Side chains at the interface of a NIPSNAP minibinder

A tryptophan in a loop was the most distinctive residue of the site on this target, a NIPSNAP family containing protein from Actinomycetes. The structures and binding effects described here were all computed, and none was measured.

Target sequence: MLYEVREYMVIPGRLSTVIELFNEVTLGLFAKHEMDLVHIGRTWIGQESLNELVYTMRFNDLAEMESKWTAFLQDPEWIAAITAKEADGPLYQSIRRRLLDPGPFDVKAG

Starting binder, a helical minibinder of 71 residues: MTREEAIERMLEEMERLLEEYDSPRLRGVYEEFREDYEEFREKGLLENADLYRQFVVNFGFFLRLVERAAR

Predicted structure:
Amino acid sequence: MLYEVREYMVIPGRLSTVIELFNEVTLGLFAKHEMDLVHIGRTWIGQESLNELVYTMRFNDLAEMESKWTAFLQDPEWIAAITAKEADGPLYQSIRRRLLDPGPFDVKAG
Amino acid sequence: MTREEAIERMLEEMERLLEEYDSPRLRGVYEEFREDYEEFREKGLLENADLYRQFVVNFGFFLRLVERAAR
């Protein structure tokens, strides 16, 4: 089991567009491709306040992660949506990714 | 001057500059900034250092857009 954390630095003024993209398209495509979204939120207090959104995906292994992201990124609905949303310029200044191995930790959620 | 007062002055300057350099992009940056100010003022968080730092960064971004428009 793996967790992928994605941190999107949104260009000032583009946040409502990004929220719209996620609510109207991206979240539905995660469901369509059976991608397990653990949590998503906008950073309020932290090093990257206001302009950052962060979400975590869970995958069974690296092969599943690669396969599902490839299918997502090749989905014509995704391609159409991101092309339209970025027609007036990019949405993101940068994107950071972390792939976490929970294996070393004995976390028990009763 | 409090951080809240400083952010209010940034808003006033953005509003003044929009009278001369108004564009969809500048307007969007301003509206997002103003909405965040109103929300975090209501929540009592405007004196938080992380929030203040980002307001300063976003104001700087707005000013750079204005400089490009003024060429």

The tryptophan, Trp44, belonged to a target loop running through Asn51, with Arg42 on a neighbouring strand. A second patch ran from Ile11 to Ser16 of the target. The binder faced both with its second and third helices and the loop between them. Each step made substitutions in the reference, meaning the best design up to that point, and was compared with it.

Step 1. Against the target, alanine in place of Glu39, arginine in place of Lys43 and aspartate in place of Asn48 made for a worse binder in the prediction. Arg43 and Asp48 kept their predecessors' contacts with the target's Trp44 and Ile45, while Ala39 gave up a faint contact with its Arg42 and Trp44. The binder's Asp50 lost its hydrogen bond to the backbone of target Gly46, which may have outweighed new contacts nearby. The starting design remained the reference.

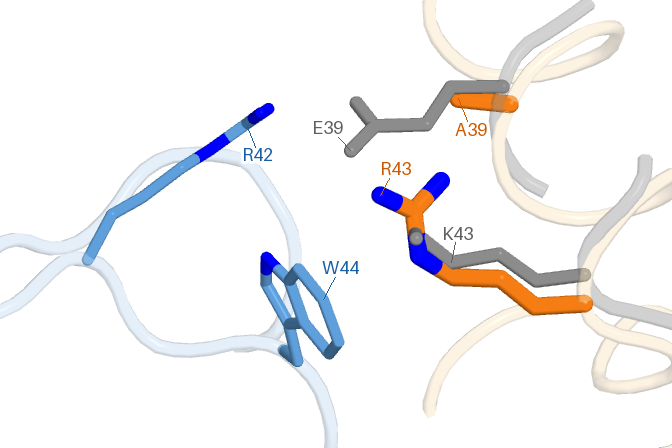
Arginine in place of Lys43 and alanine in place of Glu39 beside target Arg42 and Trp44, with old side chains gray, new ones orange and target residues blue. In every panel, a dashed line is a polar contact in that particular model; only those that persist from model to model count as bonds in the text.

Step 2. Predicted affinity for the variant with tyrosine in place of Arg25 and aspartate in place of Glu39 went down sharply. The variant could not be placed reliably on the target and was dropped. Arg25 had only grazed the target's Ile11 and Asp88, and Glu39 its Arg42 and Trp44, so the old contacts did not explain so large a loss.

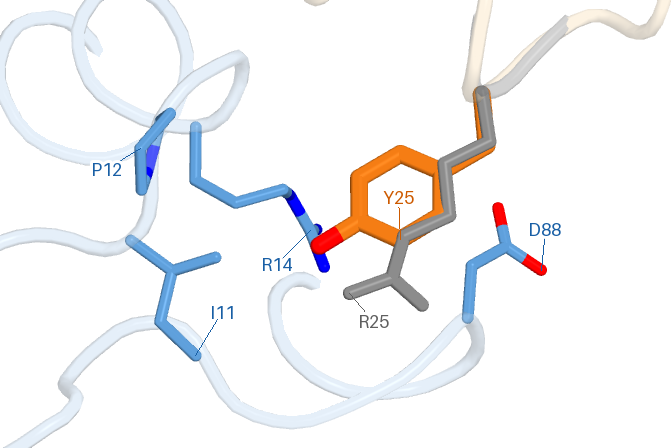
Tyrosine in place of Arg25, with target Ile11, Pro12, Arg14 and Asp88.

Step 3. The variant with phenylalanine in place of Gly28, glutamine in place of Asn48 and alanine in place of Phe61 was likely to bind far less avidly than the reference. Its position on the target was uncertain. Gly28 had lain close to target Gly13, where a ring might not fit, and Phe61 had covered the target's Ile11 and Pro12, which a methyl group could hardly do. Asn48 had also touched target Ile45, so the blame could not be assigned.

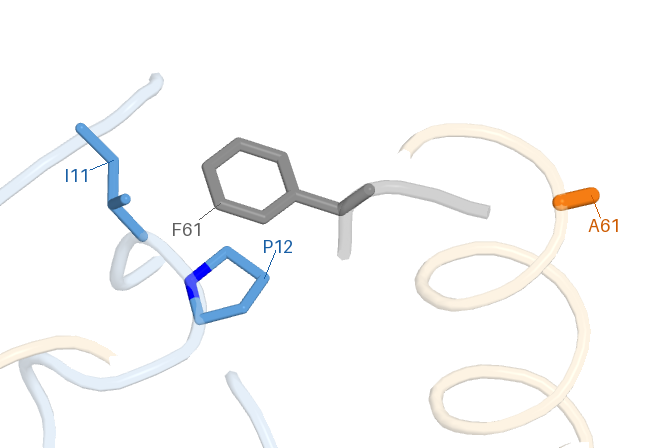
Alanine in place of Phe61 near target Ile11 and Pro12, with the variant laid onto the earlier design's pose.

Step 4. Arginine in place of Val57, glutamate in place of Gly60 and glutamine in place of Arg71 gave a complex predicted to be tighter than the reference. Valine had made no lasting contact, but the long, positive Arg57 formed a salt bridge with target Glu48 and a hydrogen bond to the backbone of target Gln47. Glu60 and Gln71 stayed clear of the target, making Arg57 the likeliest contributor, though it was not tested alone. All three were carried forward.

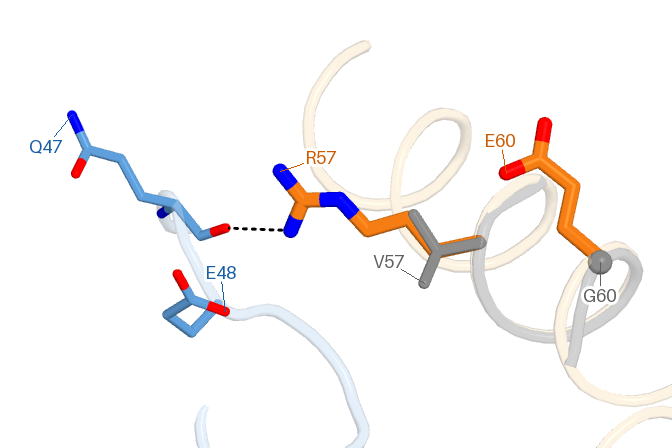
Arginine in place of Val57 and glutamate in place of Gly60, with target Gln47 and Glu48.

Step 5. The mutant with histidine in place of Arg25 and glycine in place of Gln54 was expected to bind more avidly than the reference. Where arginine had found no stable partner, His25 hydrogen-bonded to the backbone of target Pro12 and rested against target Arg14. Gly54 gave up most of glutamine's contact with the target's Ser49 and Leu50. Perhaps using the freed space, Arg57 traded its bond to target Gln47 for hydrogen bonds to the target's Ser49 backbone and Asn51. This variant became the reference.

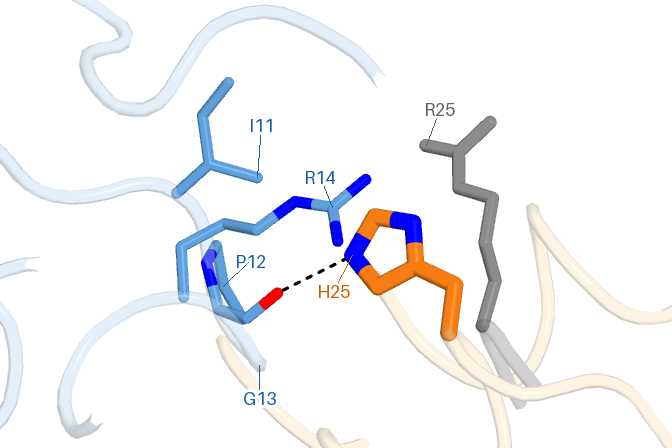
Histidine in place of Arg25, with target Ile11, Pro12, Gly13 and Arg14.

Step 6. With glutamine in place of Leu51, proline in place of Gly54 and leucine in place of Arg57, the modelled binding was weaker than that of the reference. Gln51 exchanged a nonpolar contact with target Leu50 for a hydrogen bond to the backbone of target Trp44. Pro54 touched that same leucine, but proline tends to disrupt a helix. Leu57, lacking polar side-chain atoms, could not keep the bonds to the target's Ser49 and Asn51. None was kept.

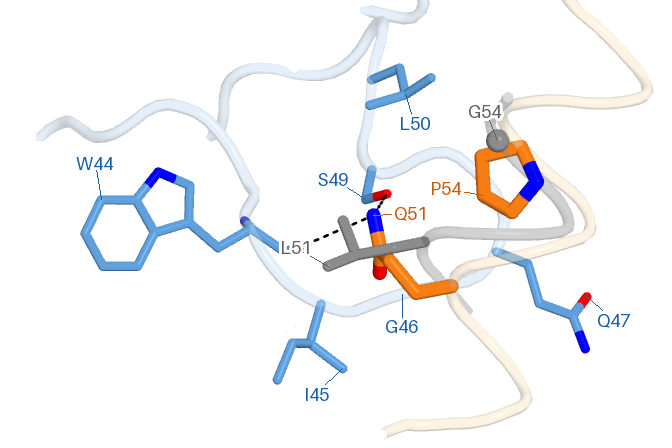
Glutamine in place of Leu51 and proline in place of Gly54, with target Trp44, Ser49, Leu50 and their neighbours.

Step 7. Aspartate in place of Glu32, tyrosine in place of Phe40 and histidine in place of Arg57 made for a much worse predicted binder. Glu32 had accepted hydrogen bonds from the target backbone at Gly13, Arg14 and Leu15, whereas Asp32, one carbon shorter, bonded only to target Ser16. His57 merely brushed the target's Pro12 and Asn51. Tyr40 preserved the contacts with the target's Trp44 and Leu50, so lost reach at the other two positions seemed the better explanation.

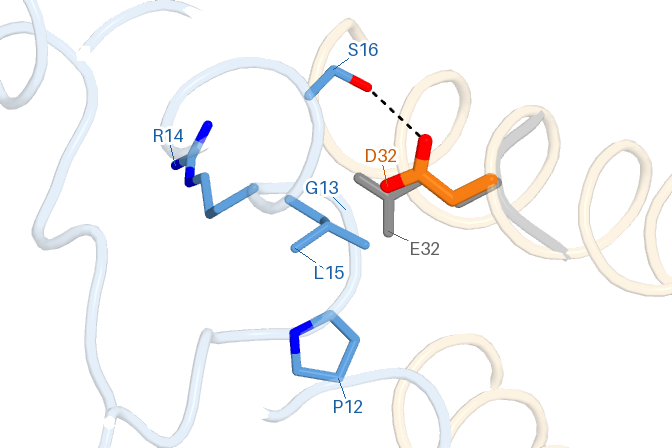
Aspartate in place of Glu32, with the target stretch from Pro12 to Ser16.

Step 8. With isoleucine in place of Asn48, leucine in place of Arg53 and lysine in place of Phe55, predicted affinity fell steeply. No trustworthy binding arrangement emerged. Asn48 had touched target Ile45, and Arg53 had been marginal to the interface. Phe55 had lain against target Leu50, and putting a charge in that nonpolar setting was a plausible cause.

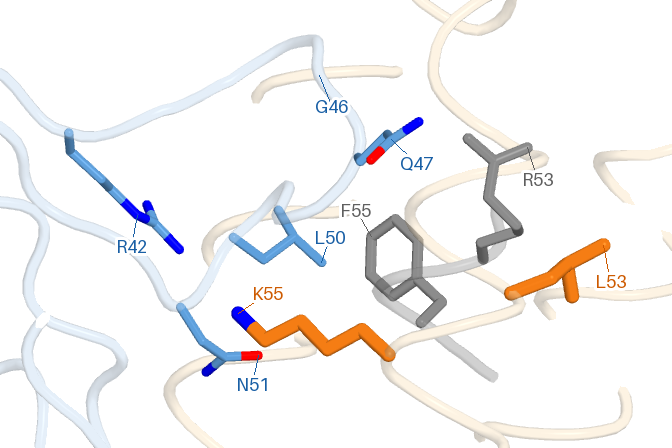
Lysine in place of Phe55 and leucine in place of Arg53 near target Gly46, Gln47 and Leu50, with the variant laid onto the earlier design's pose.

Step 9. The variant with tyrosine in place of Glu32 and glutamate in place of Asp36 was likely to bind much less avidly than the reference. It could not be positioned with confidence. Tyrosine removed the carboxylate that had held the target backbone from Gly13 to Leu15. Glu36 kept the negative charge, but its extra length may have disturbed the salt bridge that aspartate had made with target Arg42.

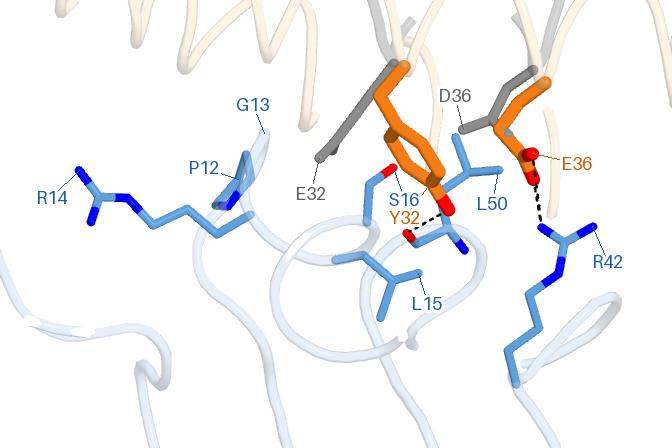
Tyrosine in place of Glu32 and glutamate in place of Asp36, with target Pro12 to Ser16, Arg42 and Leu50.

Step 10. Tryptophan in place of His25 and isoleucine in place of Asn58 gave a complex predicted to be far looser than the reference. Trp25 kept histidine's contacts and added one with target Ile11. Ile58 still touched target Pro12 and reached target Leu50, but forfeited the hydrogen bond to target Asn51. That bond may have mattered more than the added nonpolar contact, although the larger ring at 25 could also have been costly.

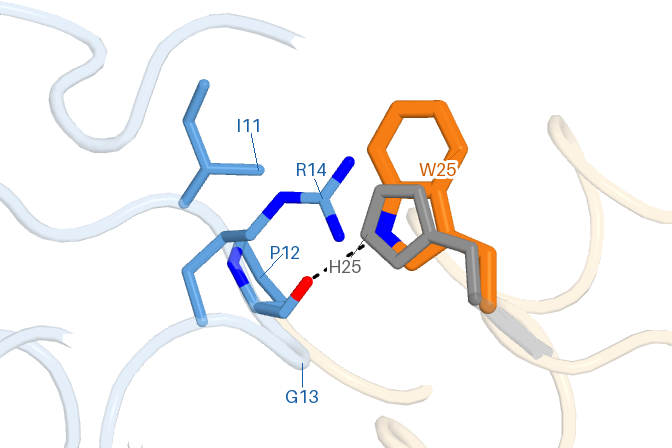
Tryptophan in place of His25, with target Ile11 to Arg14.

Step 11. The mutant with arginine in place of Glu4, alanine in place of Gly28 and leucine in place of Glu39 was expected to bind more avidly than the reference. Position 4, in the first helix, was away from the interface. Ala28 settled against target Gly13, and Leu39 against the ring of target Trp44, where the old residues had made only glancing contact. Both plausibly filled small gaps with nonpolar surface, and alanine also favors a helix more than glycine does. All three entered the reference.

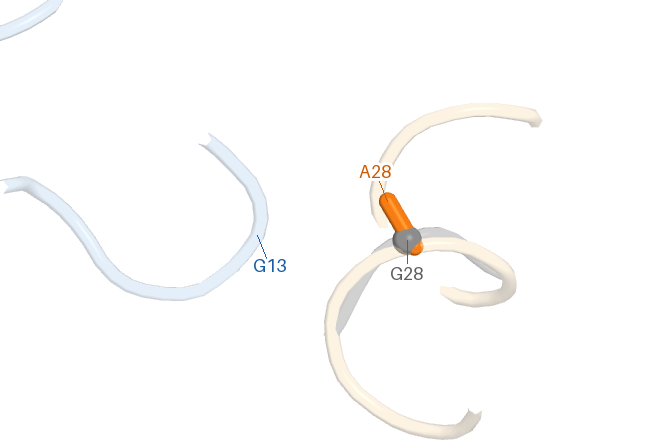
Alanine in place of Gly28, with target Gly13.

Step 12. With glutamate in place of Arg9 and tyrosine in place of Phe61, the modelled binding was on par with the reference. Position 9 did not engage the target, and Tyr61 covered the target's Ile11 and Pro12 as phenylalanine had, suggesting that either ring could serve. The binder's His25 lost contact with target Arg14 at no evident cost. The reference stayed unchanged.

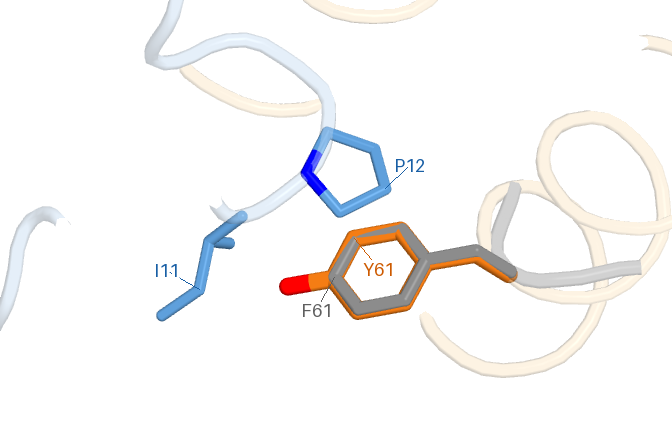
Tyrosine in place of Phe61, with target Ile11 and Pro12.

Step 13. Against the target, leucine in place of Val29 and phenylalanine in place of Leu51 made for a far worse binder in the prediction. The model gave no dependable placement. Val29 had rested on target Pro12 and Leu51 on target Leu50. Both substitutions kept the nonpolar character but added bulk, so crowding was a reasonable suspicion.

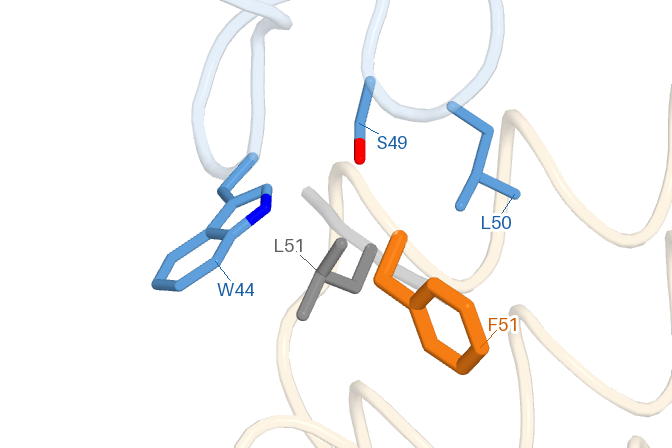
Phenylalanine in place of Leu51, with target Trp44, Ser49 and Leu50.

Step 14. Predicted affinity for the variant with aspartate in place of His25 and tyrosine in place of Leu51 went down markedly. Asp25 lost histidine's contacts with the target's Pro12 and Arg14, as might be expected of a carboxylate that cannot donate a hydrogen bond to a backbone carbonyl. Tyr51 still touched target Leu50, but the binder's Phe55 no longer did, and its Glu32 lost the bond to the backbone of target Arg14.

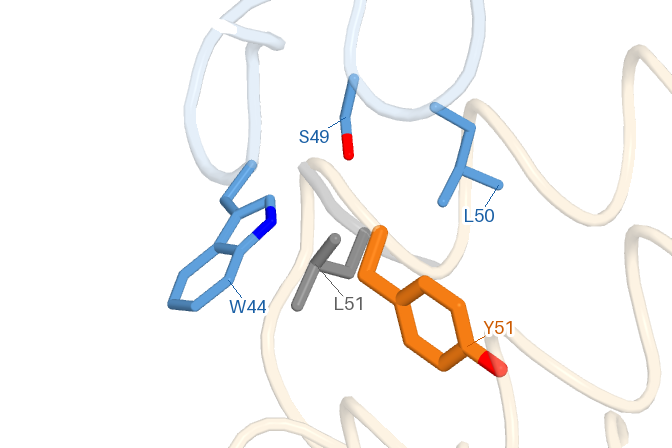
Tyrosine in place of Leu51, with target Trp44, Ser49 and Leu50.

Step 15. The variant with tyrosine in place of Arg53, methionine in place of Arg57 and valine in place of Phe61 was likely to bind far less avidly than the reference. Neither Tyr53 nor Met57 held on to the target, and the hydrogen bonds from position 57 to its Ser49 and Asn51 disappeared. The smaller Val61 reached target Pro12 but not target Ile11. Polar and nonpolar losses could both have contributed.

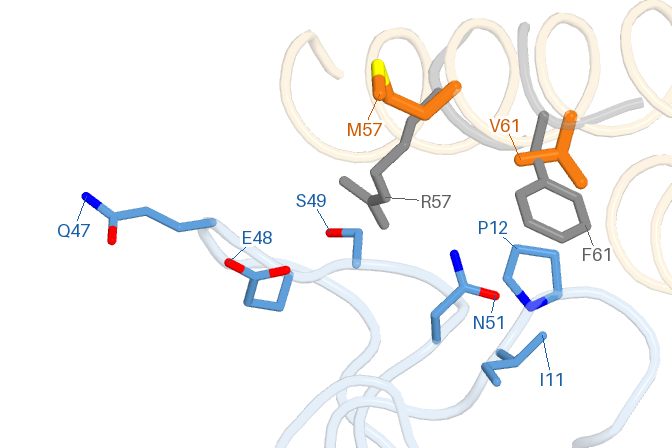
Methionine in place of Arg57 and valine in place of Phe61, with target Ile11, Pro12, Ser49 and Asn51.

Step 16. Glutamate in place of His25, tyrosine in place of Leu51 and tyrosine in place of Phe61 gave a complex predicted to be much looser than the reference. Glu25, like aspartate, found no partner. Tyr51 left target Leu50 for the target's Trp44 and Ile45, bonding to the tryptophan's backbone, while the binder's Leu39 lost contact with that tryptophan. Tyr61 kept its contacts and had been tolerated in step 12, which pointed to the other two substitutions.

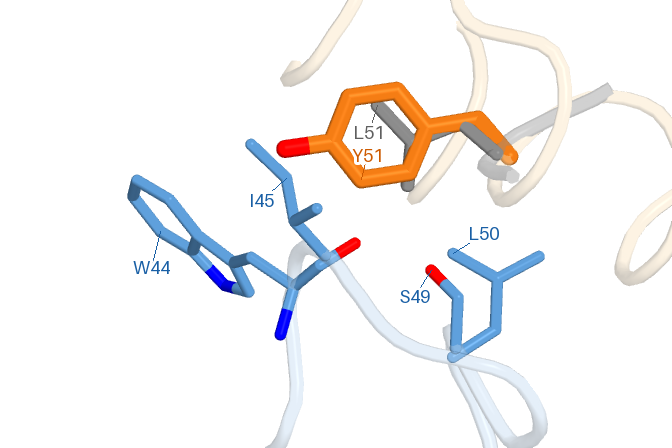
Tyrosine in place of Leu51, with target Trp44, Ile45, Ser49 and Leu50.

Step 17. The mutant with methionine in place of Val29, phenylalanine in place of Leu51 and asparagine in place of Gly54 was expected to bind less avidly than the reference. Met29 touched the target's Gly13 as well as Pro12, and Phe51 stayed on target Leu50. Asn54 bonded to the target backbone at Gln47 and Ser49, apparently displacing Arg57, which lost the target's Ser49 and Asn51 and paired with its Glu48. The new contacts evidently did not compensate.

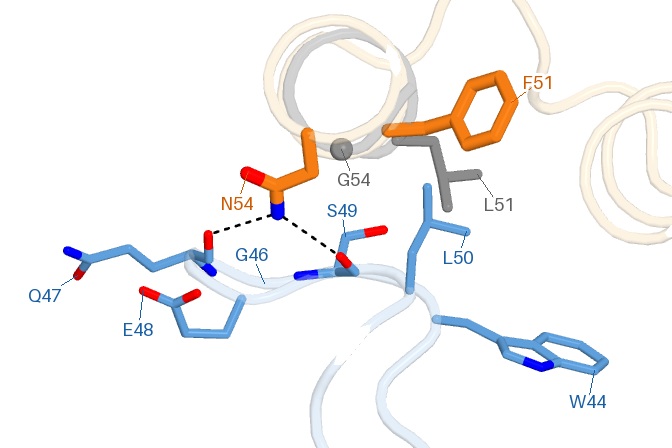
Asparagine in place of Gly54 and phenylalanine in place of Leu51, with target Trp44 and Gly46 to Leu50.

The best design overall was that of step 11, which accumulated the substitutions of steps 4, 5 and 11. It was predicted to bind far better than the starting design, with a confidently modelled interface.

Final sequence: MTRREAIERMLEEMERLLEEYDSPHLRAVYEEFREDYELFREKGLLENADLYRGFVRNFEFFLRLVERAAQ

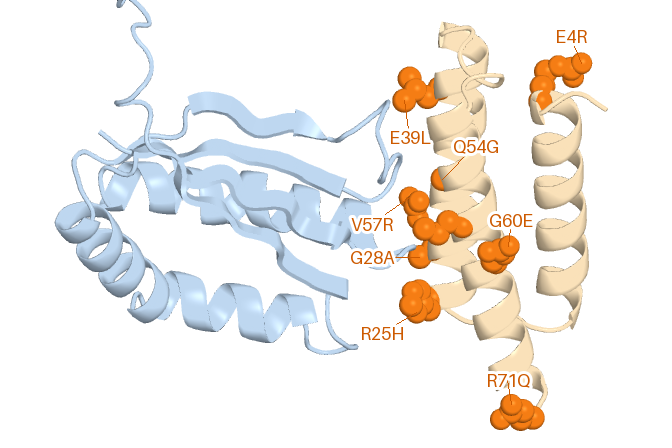
The whole final complex, with the target pale blue, the binder pale orange and the side chains that differ from the start as orange spheres.

Since substitutions always came in groups, the preferences of single positions remained inferences. At the target's Ile11 to Ser16 patch, the predictions favored a glutamate at binder position 32, long enough to reach the backbone, and a histidine at 25 to bond with target Pro12. Around these they favored compact nonpolar residues, Ala28 and Val29, and phenylalanine or tyrosine at 61.

At the target's Trp44 and Leu50, the predictions favored nonpolar cover from the binder's Leu39, Phe40, Leu51 and Phe55. Polar side chains bordered this cover: Asp36 paired with target Arg42, Asn48 and Asp50 met the target's Ile45, with Asp50 also bonding to its Gly46 backbone, and Arg57 and Asn58 both bonded to target Asn51. Glycine at 54 seemed to leave the arginine room.

The predictions disfavored designs that replaced Glu32, Arg57 or Asn58, put an acid or a larger ring at 25, enlarged 29 or 54, exchanged Leu51 for an aromatic or polar residue, charged 55, or removed the ring at 61.